The binder covered a stretch of the target where a strand bearing arginines meets a loop with a tryptophan and a short helix with a phenylalanine, a surface that mixes charge with hydrophobic patches. The target was a DUF3565 domain-containing protein from an Anaerolineae bacterium, possibly just one domain of it, and the binder was a nanobody. All structures and effects on binding described here were computed, not measured.

Target sequence: MVDFKRSISGFHQDELGDWVAELACGHQRHVRHNPPWTNHPWITTPAGRRSFIGIEIECKYCREEKSQENN

Starting nanobody: QVQLQESGGGLEQAGDSLRLSCAASGLIEHYVFDGWFRQAPGKEREFVAYISVRTGSTYYTNSVKGRFTISRDNAKNTVYLQMNSLKPEDTAVYYCARLGLRDEGDYLEPIAYWGQGTQVTVSS

In silico complex, binder last:
Amino acid sequence: MVDFKRSISGFHQDELGDWVAELACGHQRHVRHNPPWTNHPWITTPAGRRSFIGIEIECKYCREEKSQENN
Amino acid sequence: QVQLQESGGGLEQAGDSLRLSCAASGLIEHYVFDGWFRQAPGKEREFVAYISVRTGSTYYTNSVKGRFTISRDNAKNTVYLQMNSLKPEDTAVYYCARLGLRDEGDYLEPIAYWGQGTQVTVSS
């Protein structure tokens, strides 16, 4: 089975101050944190970001690259 | 839908102990941590503790290290905060939270579900 789950390897902020999750494959996923009450800014703390290192998420860019190769 | 319910708050004296509970119901996807936060009058809500669902690792803010312990009972879907050696500066409304990331396609959404809060008051 082909999967596109990749580990989060780090985080950085872009020029607008938004957080970006770095993936082990080299791709990046933007992380939106909305100020509304229902969303939490855990991503703004070093401890919160460190805790998410190693968590696997789907990398849609790896999926898209594989789809283009098969076409 | 996720519902969180805190319990166990109250009025204590300095040096006493108190245990908070947070029971959760509902299906949670992409959930990674249980956490406790607190908000004292006139201050911003601050991080207190959280526990990783995947690893069981715990993290504490410096002011509570060695005094507070976060733990989890998976069978009851409940997280606890054991607060020992209470100090007046621990006075706050304590909130439990469930934290995660949801994939929205174009971006990742940091998600949090919050309880309503429980008051802890510590007198000297």
């Amino acid at each position: 089975m082909v999967d596109f789950k990749r580990s989060i390897s780090g985080f950085h902020q872009d020029e607008l101050g938004d957080w970006v999750a770095e993936l082990a494959c080299g791709h990046q996923r933007h992380v939106r944190h909305n100020p509304p009450w229902t969303n939490h800014p855990w991503i703004t703390t070093p401890a919160g970001r460190r805790s998410f290192i190693g968590i696997e998420i789907e990398c849609k860019y790896c999926r898209e690259e594989k789809s283009q190769e098969n076409n | 839908q996720v519902q969180l319910q805190e319990s166990g708050g109250g009025l204590e004296q300095a040096g006493d102990s108190l245990r908070l509970s947070c029971a959760a119901s509902g299906l949670i996807e992409h959930y990674v941590f249980d956490g406790w936060f607190r908000q004292a009058p006139g201050k911003e809500r601050e991080f207190v503790a959280y526990i990783s669902v995947r690893t069981g690792s715990t993290y504490y803010t410096n002011s509570v290290k060695g005094r507070f312990t976060i733990s989890r009972d998976n069978a009851k879907n409940t997280v606890y905060l054991q607060m020992n050696s209470l100090k007046p500066e621990d006075t706050a409304v304590y909130y439990c939270a469930r934290l995660g990331l949801r994939d929205e396609g174009d971006y990742l959404e940091p998600i949090a579900y919050w309880g309503q809060g429980t008051q802890v008051t510590v007198s000297s």

Numbering runs sequentially along each chain and follows no antibody scheme. Replacements were always in the nanobody, and the residues they touched belong to the target. Each variant was built on and compared with the best design so far, called the reference.

The first variant combined R to V at position 54, in CDR2, with P to H at position 110, in CDR3. R54 had grazed target G54 and I55, while P110 rested against V31 and W42. By the model, this variant was less likely to bind. It could not be placed on the target with confidence. Histidine may have been too large and polar for the proline's hydrophobic site, but either replacement could have been responsible.

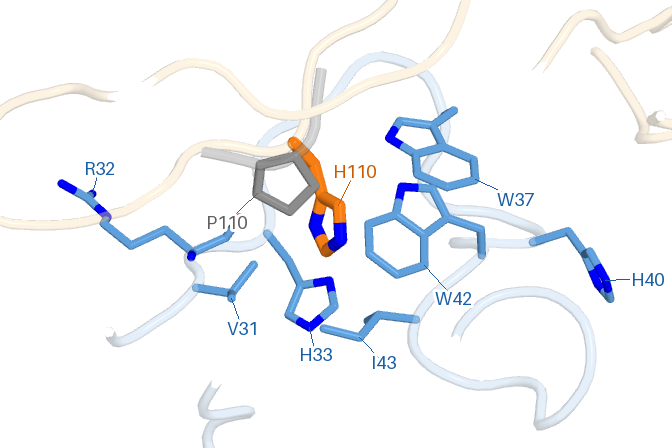
P to H at position 110 near target V31, H40 and W42, with the old side chain gray, the new one orange and target residues blue. In every panel, a dashed line is a polar contact in that particular model; some don't hold up in repeat predictions, and the text doesn't count them.

Next came D to E at position 106 in CDR3, where the aspartate only brushed target R29 and K60. The predicted likelihood of binding was essentially unchanged, and the starting design remained the reference. Glutamate brushed the same residues, so keeping the charge and adding length apparently mattered little in this pose.

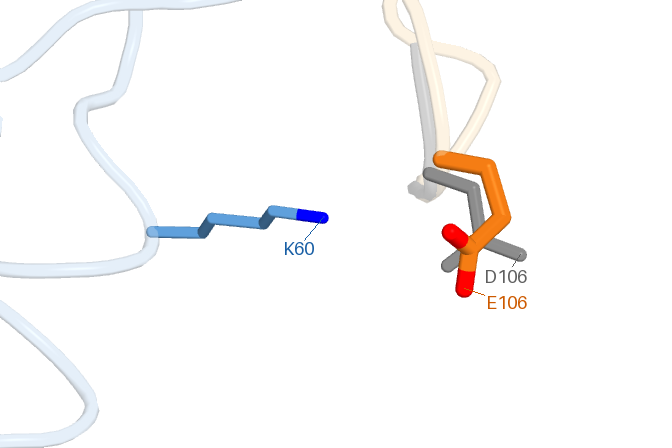
D to E at position 106, beside target K60.

D to N at position 103 neutralized a CDR3 residue that had formed a salt bridge with target R29. The model found this variant more likely to bind, and it became the reference. N103 hydrogen bonded to R29 and to the backbone of E58. An amide can donate hydrogen bonds as well as accept them, which probably suited a site between a basic and an acidic residue. The pose also shifted, bringing binder F33 against target W42 and taking binder W114 off target H40, so the benefit may not have been purely local.

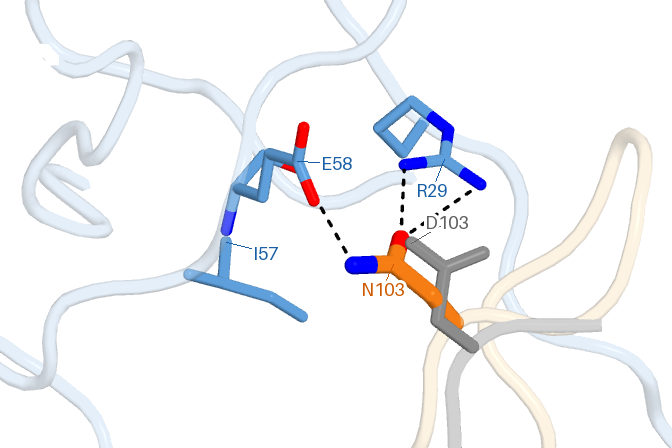
D to N at position 103, with target R29, I57 and E58.

E to P at position 109 replaced a CDR3 glutamate that lay against target R32 and formed a salt bridge with it. Binding became far less likely in the model, and no reliable pose emerged. Proline lacks a backbone NH and restricts the chain, so it may have distorted the neighboring stretch, where binder L108 paired its backbone with target H30 and R32.

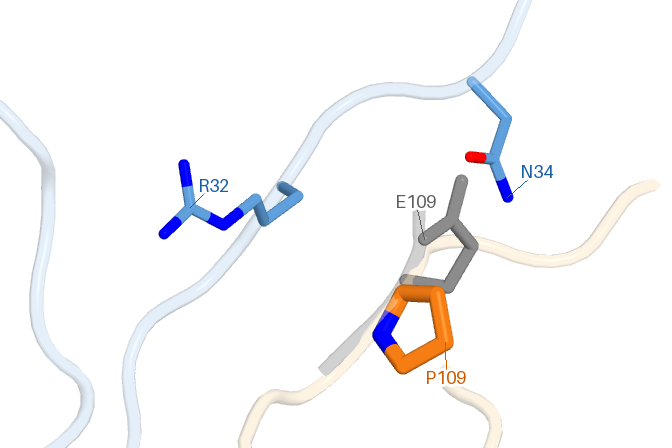
E to P at position 109, near target R32 and N34.

At the base of CDR3, L to K at position 99 changed a leucine that sat against target W42. This variant was predicted to be much less likely to bind. It too lacked a dependable pose, though a plausible explanation is the cost of burying a charge in a hydrophobic patch.

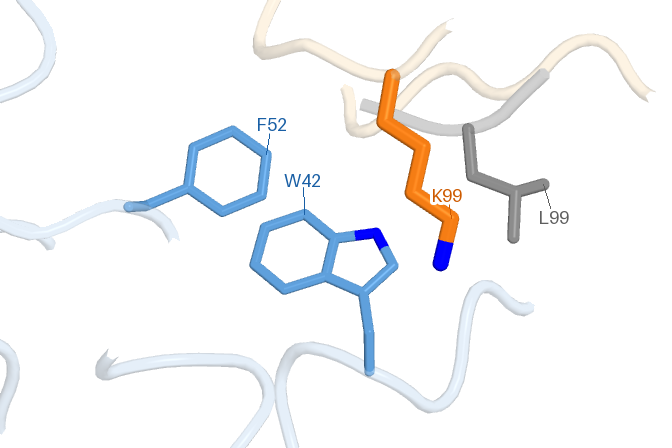
L to K at position 99, with target W42 and F52.

F to L at position 33, in CDR1, was paired with L to I at position 101, in CDR3. F33 had touched target W42, G48, S51 and F52, and L101 had touched F52. Together they made binding more likely, by the model, and both were carried forward. L33 kept S51 and F52, I101 reached W42 as well as F52, and binder Y50 and Y59 gained contact with target A47. The smaller residue at 33 may have let its neighbors settle around the aromatic patch, although neither replacement was tested alone.

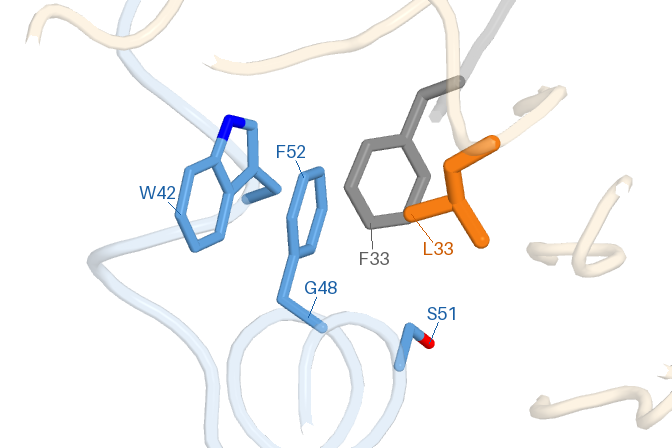
F to L at position 33, among target W42, G48, S51 and F52.

D to E at position 106 was then tried on this reference, in which the aspartate formed a salt bridge with target K60. The model rated the variant less likely to bind. E106 made only glancing contact with R29 and K60. The extra methylene seemingly misplaced the carboxylate, a cost that had not arisen when there was no bridge to lose.

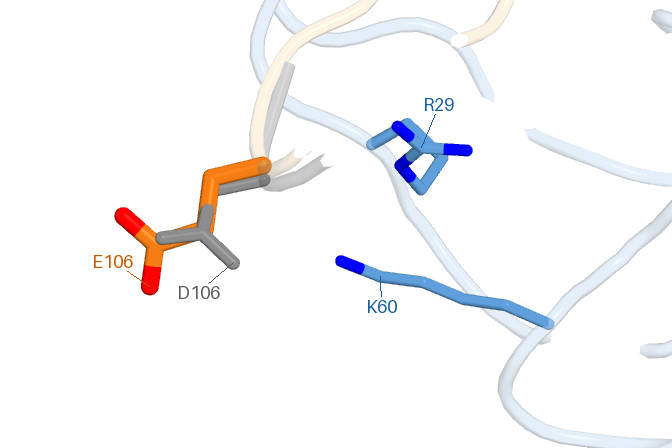
D to E at position 106, with target R29 and K60.

Another variant joined L to F at position 99 with D to E at position 106, altering the leucine against target W42 and the aspartate bridged to K60. It was about as likely to bind as the reference, by the model, and was not kept. The bridge disappeared again, but F99 touched both P41 and W42, and framework residue W114 hydrogen bonded to the backbone of target N39. Since E106 alone had been unfavorable, the phenylalanine probably made up the difference.

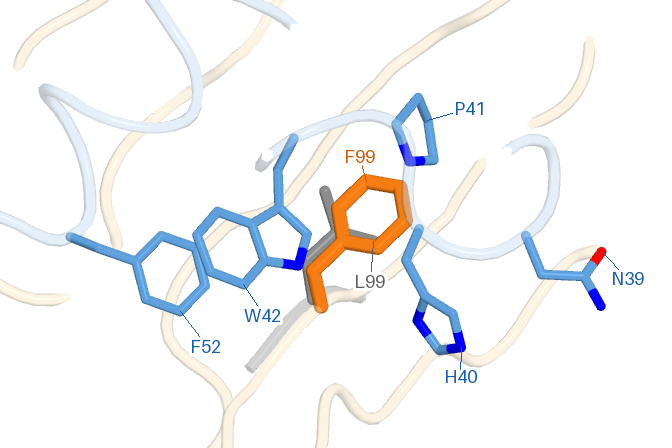
L to F at position 99, with target P41, W42 and F52.

Y to E at position 50, in CDR2, came with I to Y at position 111, in CDR3. Y50 had spanned target W42, A47 and G48, whereas I111 only skimmed W42. The pair lowered the predicted chance of binding. E50 retained just W42, Y111 made a faint contact with W37, and binder G100 lost its backbone hydrogen bond to W42. A carboxylate seems a poor substitute for a ring on this nonpolar surface, but Y111 may also have contributed.

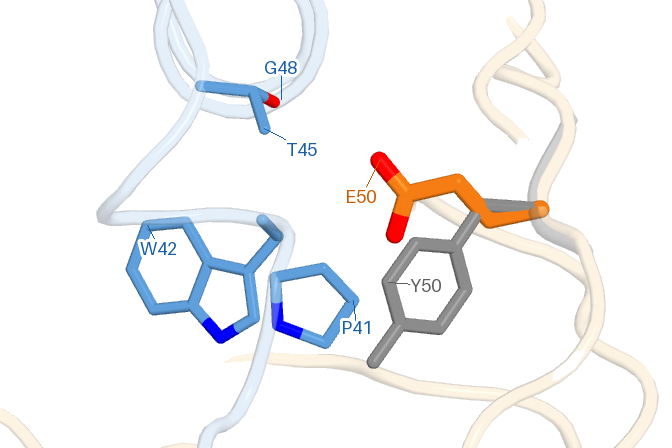
Y to E at position 50 near target P41, W42, T45 and G48, with the old binder laid onto the new pose.

E to R at position 109 reversed the charge of a residue that now leaned on target R32 without a salt bridge. The model saw no real difference in the likelihood of binding, so the reference stood. R109 placed a positive charge close to R32, and the contacts do not explain why that was tolerated. The result did suggest that proline's earlier cost came from the backbone more than from losing the acid.

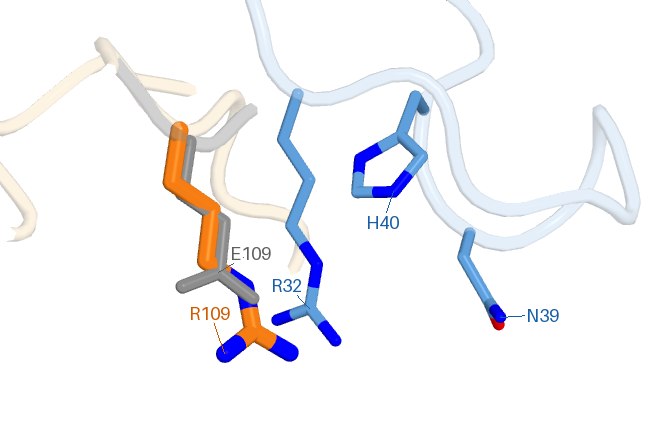
E to R at position 109, with target R32, N39 and H40.

G to A at position 105 and A to I at position 112 enlarged two CDR3 residues. The G105 backbone had hydrogen bonded to target R29 and K60, and A112 had just reached N39. This variant came out less likely to bind in the model. A105 kept only the K60 bond, I112 found no lasting partner, and binder D106 lost its salt bridge, although the backbone of binder E104 picked up R29. The turn may have needed glycine's flexibility, but the two effects could not be separated.

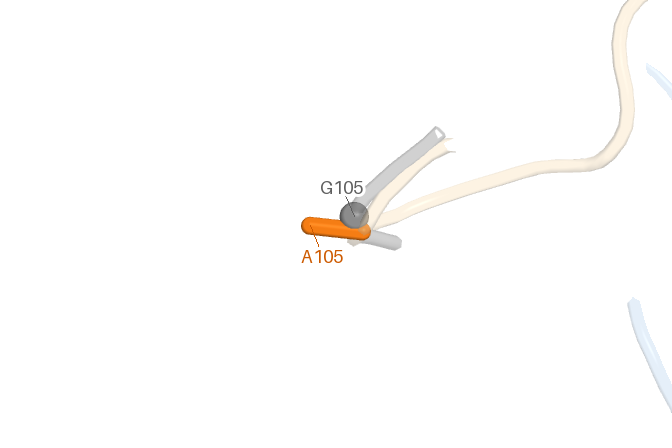
G to A at position 105, with no target residue close enough to be drawn.

G to L at position 100 added a side chain where the CDR3 backbone had hydrogen bonded to target W42. The modelled likelihood of binding dropped sharply. L100 had no consistent contact with the target, binder I101 left W42, and binder Y50 left A47 and G48. Such widespread losses suggest that the leucine crowded or reshaped the loop.

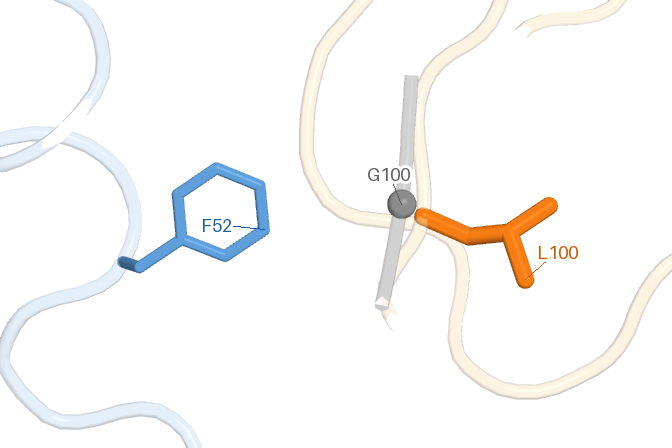
G to L at position 100, near target F52.

Y to M at position 50 returned to the tyrosine lying across target W42, A47 and G48. The resulting nanobody was less likely to bind, by the model. M50 held A47 and G48 but missed W42, and binder G100 lost its hydrogen bond to that tryptophan. Like glutamate, methionine covered only part of the site, which suggests that the breadth of the ring mattered.

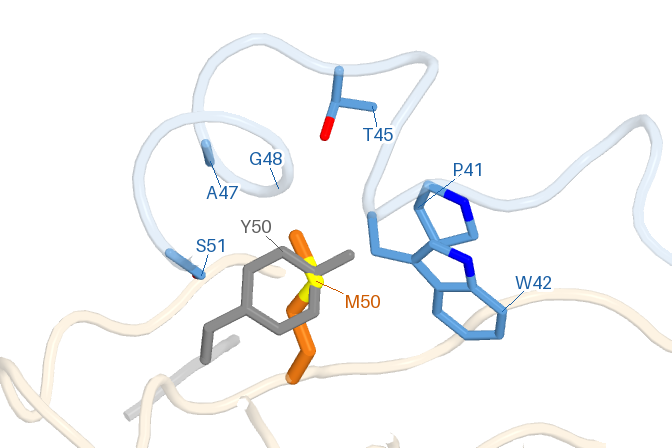
Y to M at position 50, with target W42, A47 and G48.

L to F at position 99 was next combined with E to R at position 109, where the old residues touched target W42 and R32 respectively. The model judged this combination more likely to bind, making it the new reference. F99 covered P41 and W42, binder W114 bonded to the backbone of target N39, and binder E104 formed a salt bridge with target R32, perhaps offsetting the nearby R109. Binder G100 lost its hydrogen bond to W42, which was evidently dispensable here. Because R109 alone had been neutral, the phenylalanine was the likelier contributor, though the two may have cooperated.

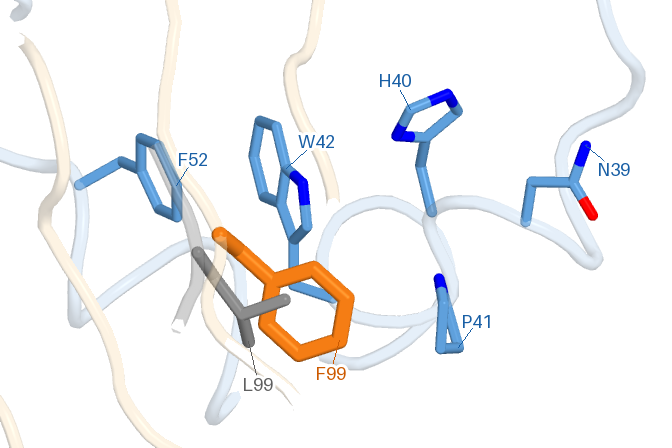
L to F at position 99, with target N39, P41 and W42.

R to K at position 54 accompanied F to Y at position 99. R54 had hydrogen bonded to the backbone of target I53 and touched G54 and I55, while F99 lay on P41 and W42. By the model, binding was far less likely. K54 retained only I55, Y99 only W42, and binder W114 lost N39 and P41. Lysine lacks arginine's broad hydrogen-bonding head, and the tyrosine hydroxyl may have been unwelcome in a nonpolar site, so both were plausible causes.

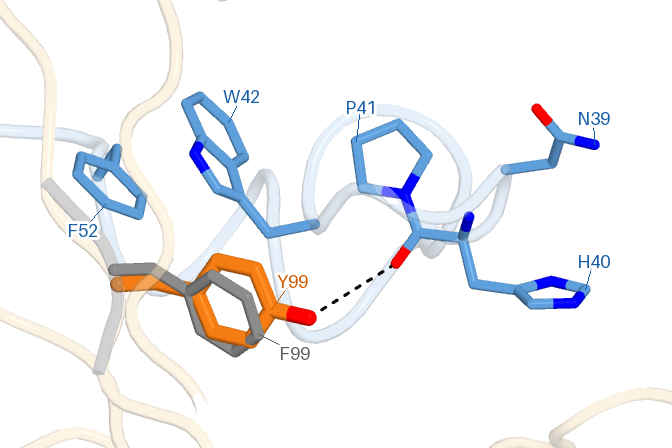
F to Y at position 99, with target N39, P41 and W42.

F to L at position 99 was tried with N to R at position 103, changing the ring on target P41 and W42 and the amide bonded to R29 and E58. This variant was much less likely to bind, according to the model. L99 gave up P41, and R103 formed a salt bridge with E58 but lost the asparagine's hydrogen bonds. The bridge from binder E104 to target R32 also vanished. Leucine had served at 99 in earlier references, so a bulky cation near R29 may have been the larger problem, although it was not isolated.

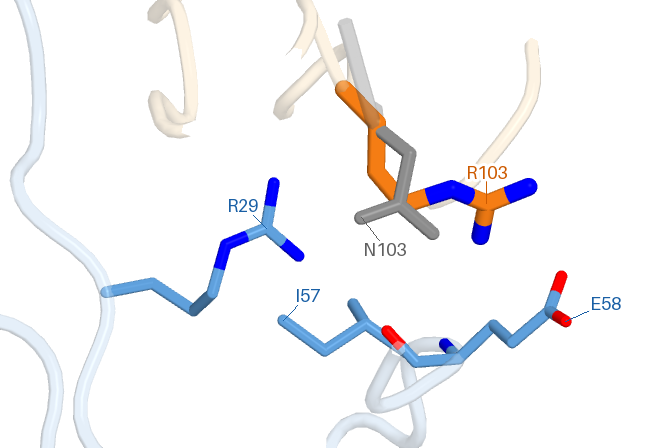
N to R at position 103, with target R29, I57 and E58.

N to L at position 103 went with L to V at position 108. N103 had bonded to target R29 and E58, and L108 had touched R29 and V31 while pairing its backbone with H30 and R32. The predicted chance of binding fell steeply. L103 lay against I57 and E58 without hydrogen bonds. V108 kept the backbone pairing and V31 but no longer touched R29, and binder Y107 lost its backbone bond to that arginine. Both replacements probably loosened the hold on R29.

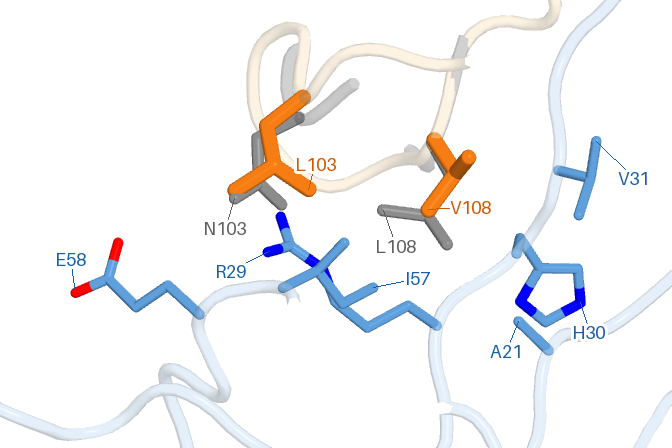
L to V at position 108 and N to L at position 103, with target R29, H30, V31, I57 and E58.

L to S at position 33 and Y to M at position 50 altered residues that covered target S51 and F52, and W42, A47 and G48, respectively. The model made this variant far less likely to bind. S33 hydrogen bonded to S51 but left F52, M50 touched only G48, and binder F99 lost target P41. Methionine had already been unfavorable on an earlier reference, and the serine probably added to the loss of hydrophobic cover.

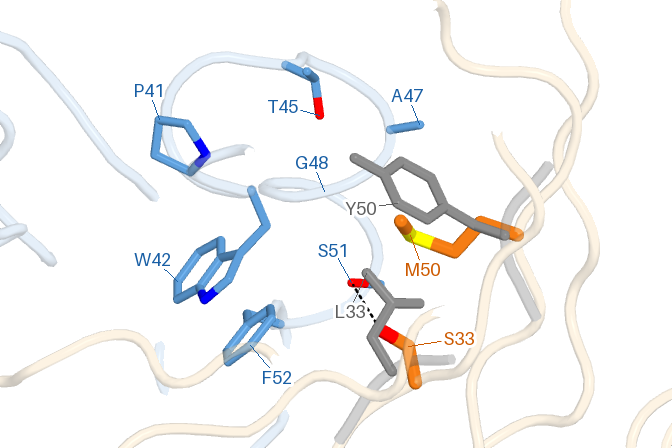
Y to M at position 50 and L to S at position 33, with target W42, A47, G48, S51 and F52.

L to I at position 108 moved the branch point of the side chain that touched target R29 and V31. Binding was less likely, by the model. I108 preserved the backbone pairing and the R29 contact but exchanged V31 for I57, and binder P110 lost target R32. As with valine, branching close to the backbone seemed to fit this site less well than leucine's shape.

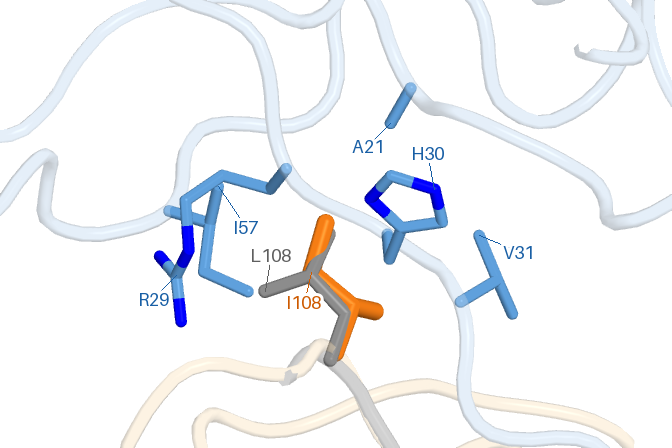
L to I at position 108, with target R29, V31 and I57.

The best design overall therefore carried F to L at position 33, L to F at position 99, L to I at position 101, D to N at position 103 and E to R at position 109. By the model it was far more likely to bind than the starting nanobody, though its predicted interface was only moderately confident.

Final nanobody: QVQLQESGGGLEQAGDSLRLSCAASGLIEHYVLDGWFRQAPGKEREFVAYISVRTGSTYYTNSVKGRFTISRDNAKNTVYLQMNSLKPEDTAVYYCARFGIRNEGDYLRPIAYWGQGTQVTVSS

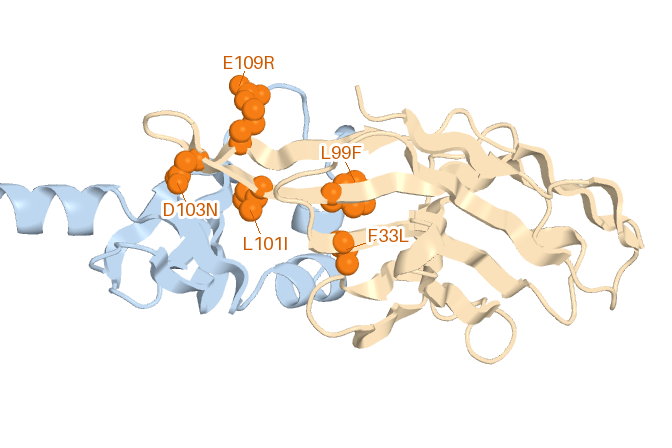
The whole final complex, with the target pale blue, the binder pale orange and side chains that differ from the start as orange spheres.

On the patch formed by target P41, W42 and F52 and the adjoining helix, the predictions favored hydrophobic cover from the binder: phenylalanine at 99, tyrosine at 50, and leucine at 33 together with isoleucine at 101, with glycine kept at 100. Along target R29 to R32, they favored leucine at 108 with its backbone pairing intact. Near target R29, E58 and K60, they favored a neutral amide at 103 and the short acid at 106. Position 109 accepted either charge, while R54, G105 and P110 seemed worth keeping, on the weaker evidence of paired replacements. The predictions argued against charged or polar groups on the hydrophobic patch, bulk at 100 or 103, beta-branching at 108 and proline at 109.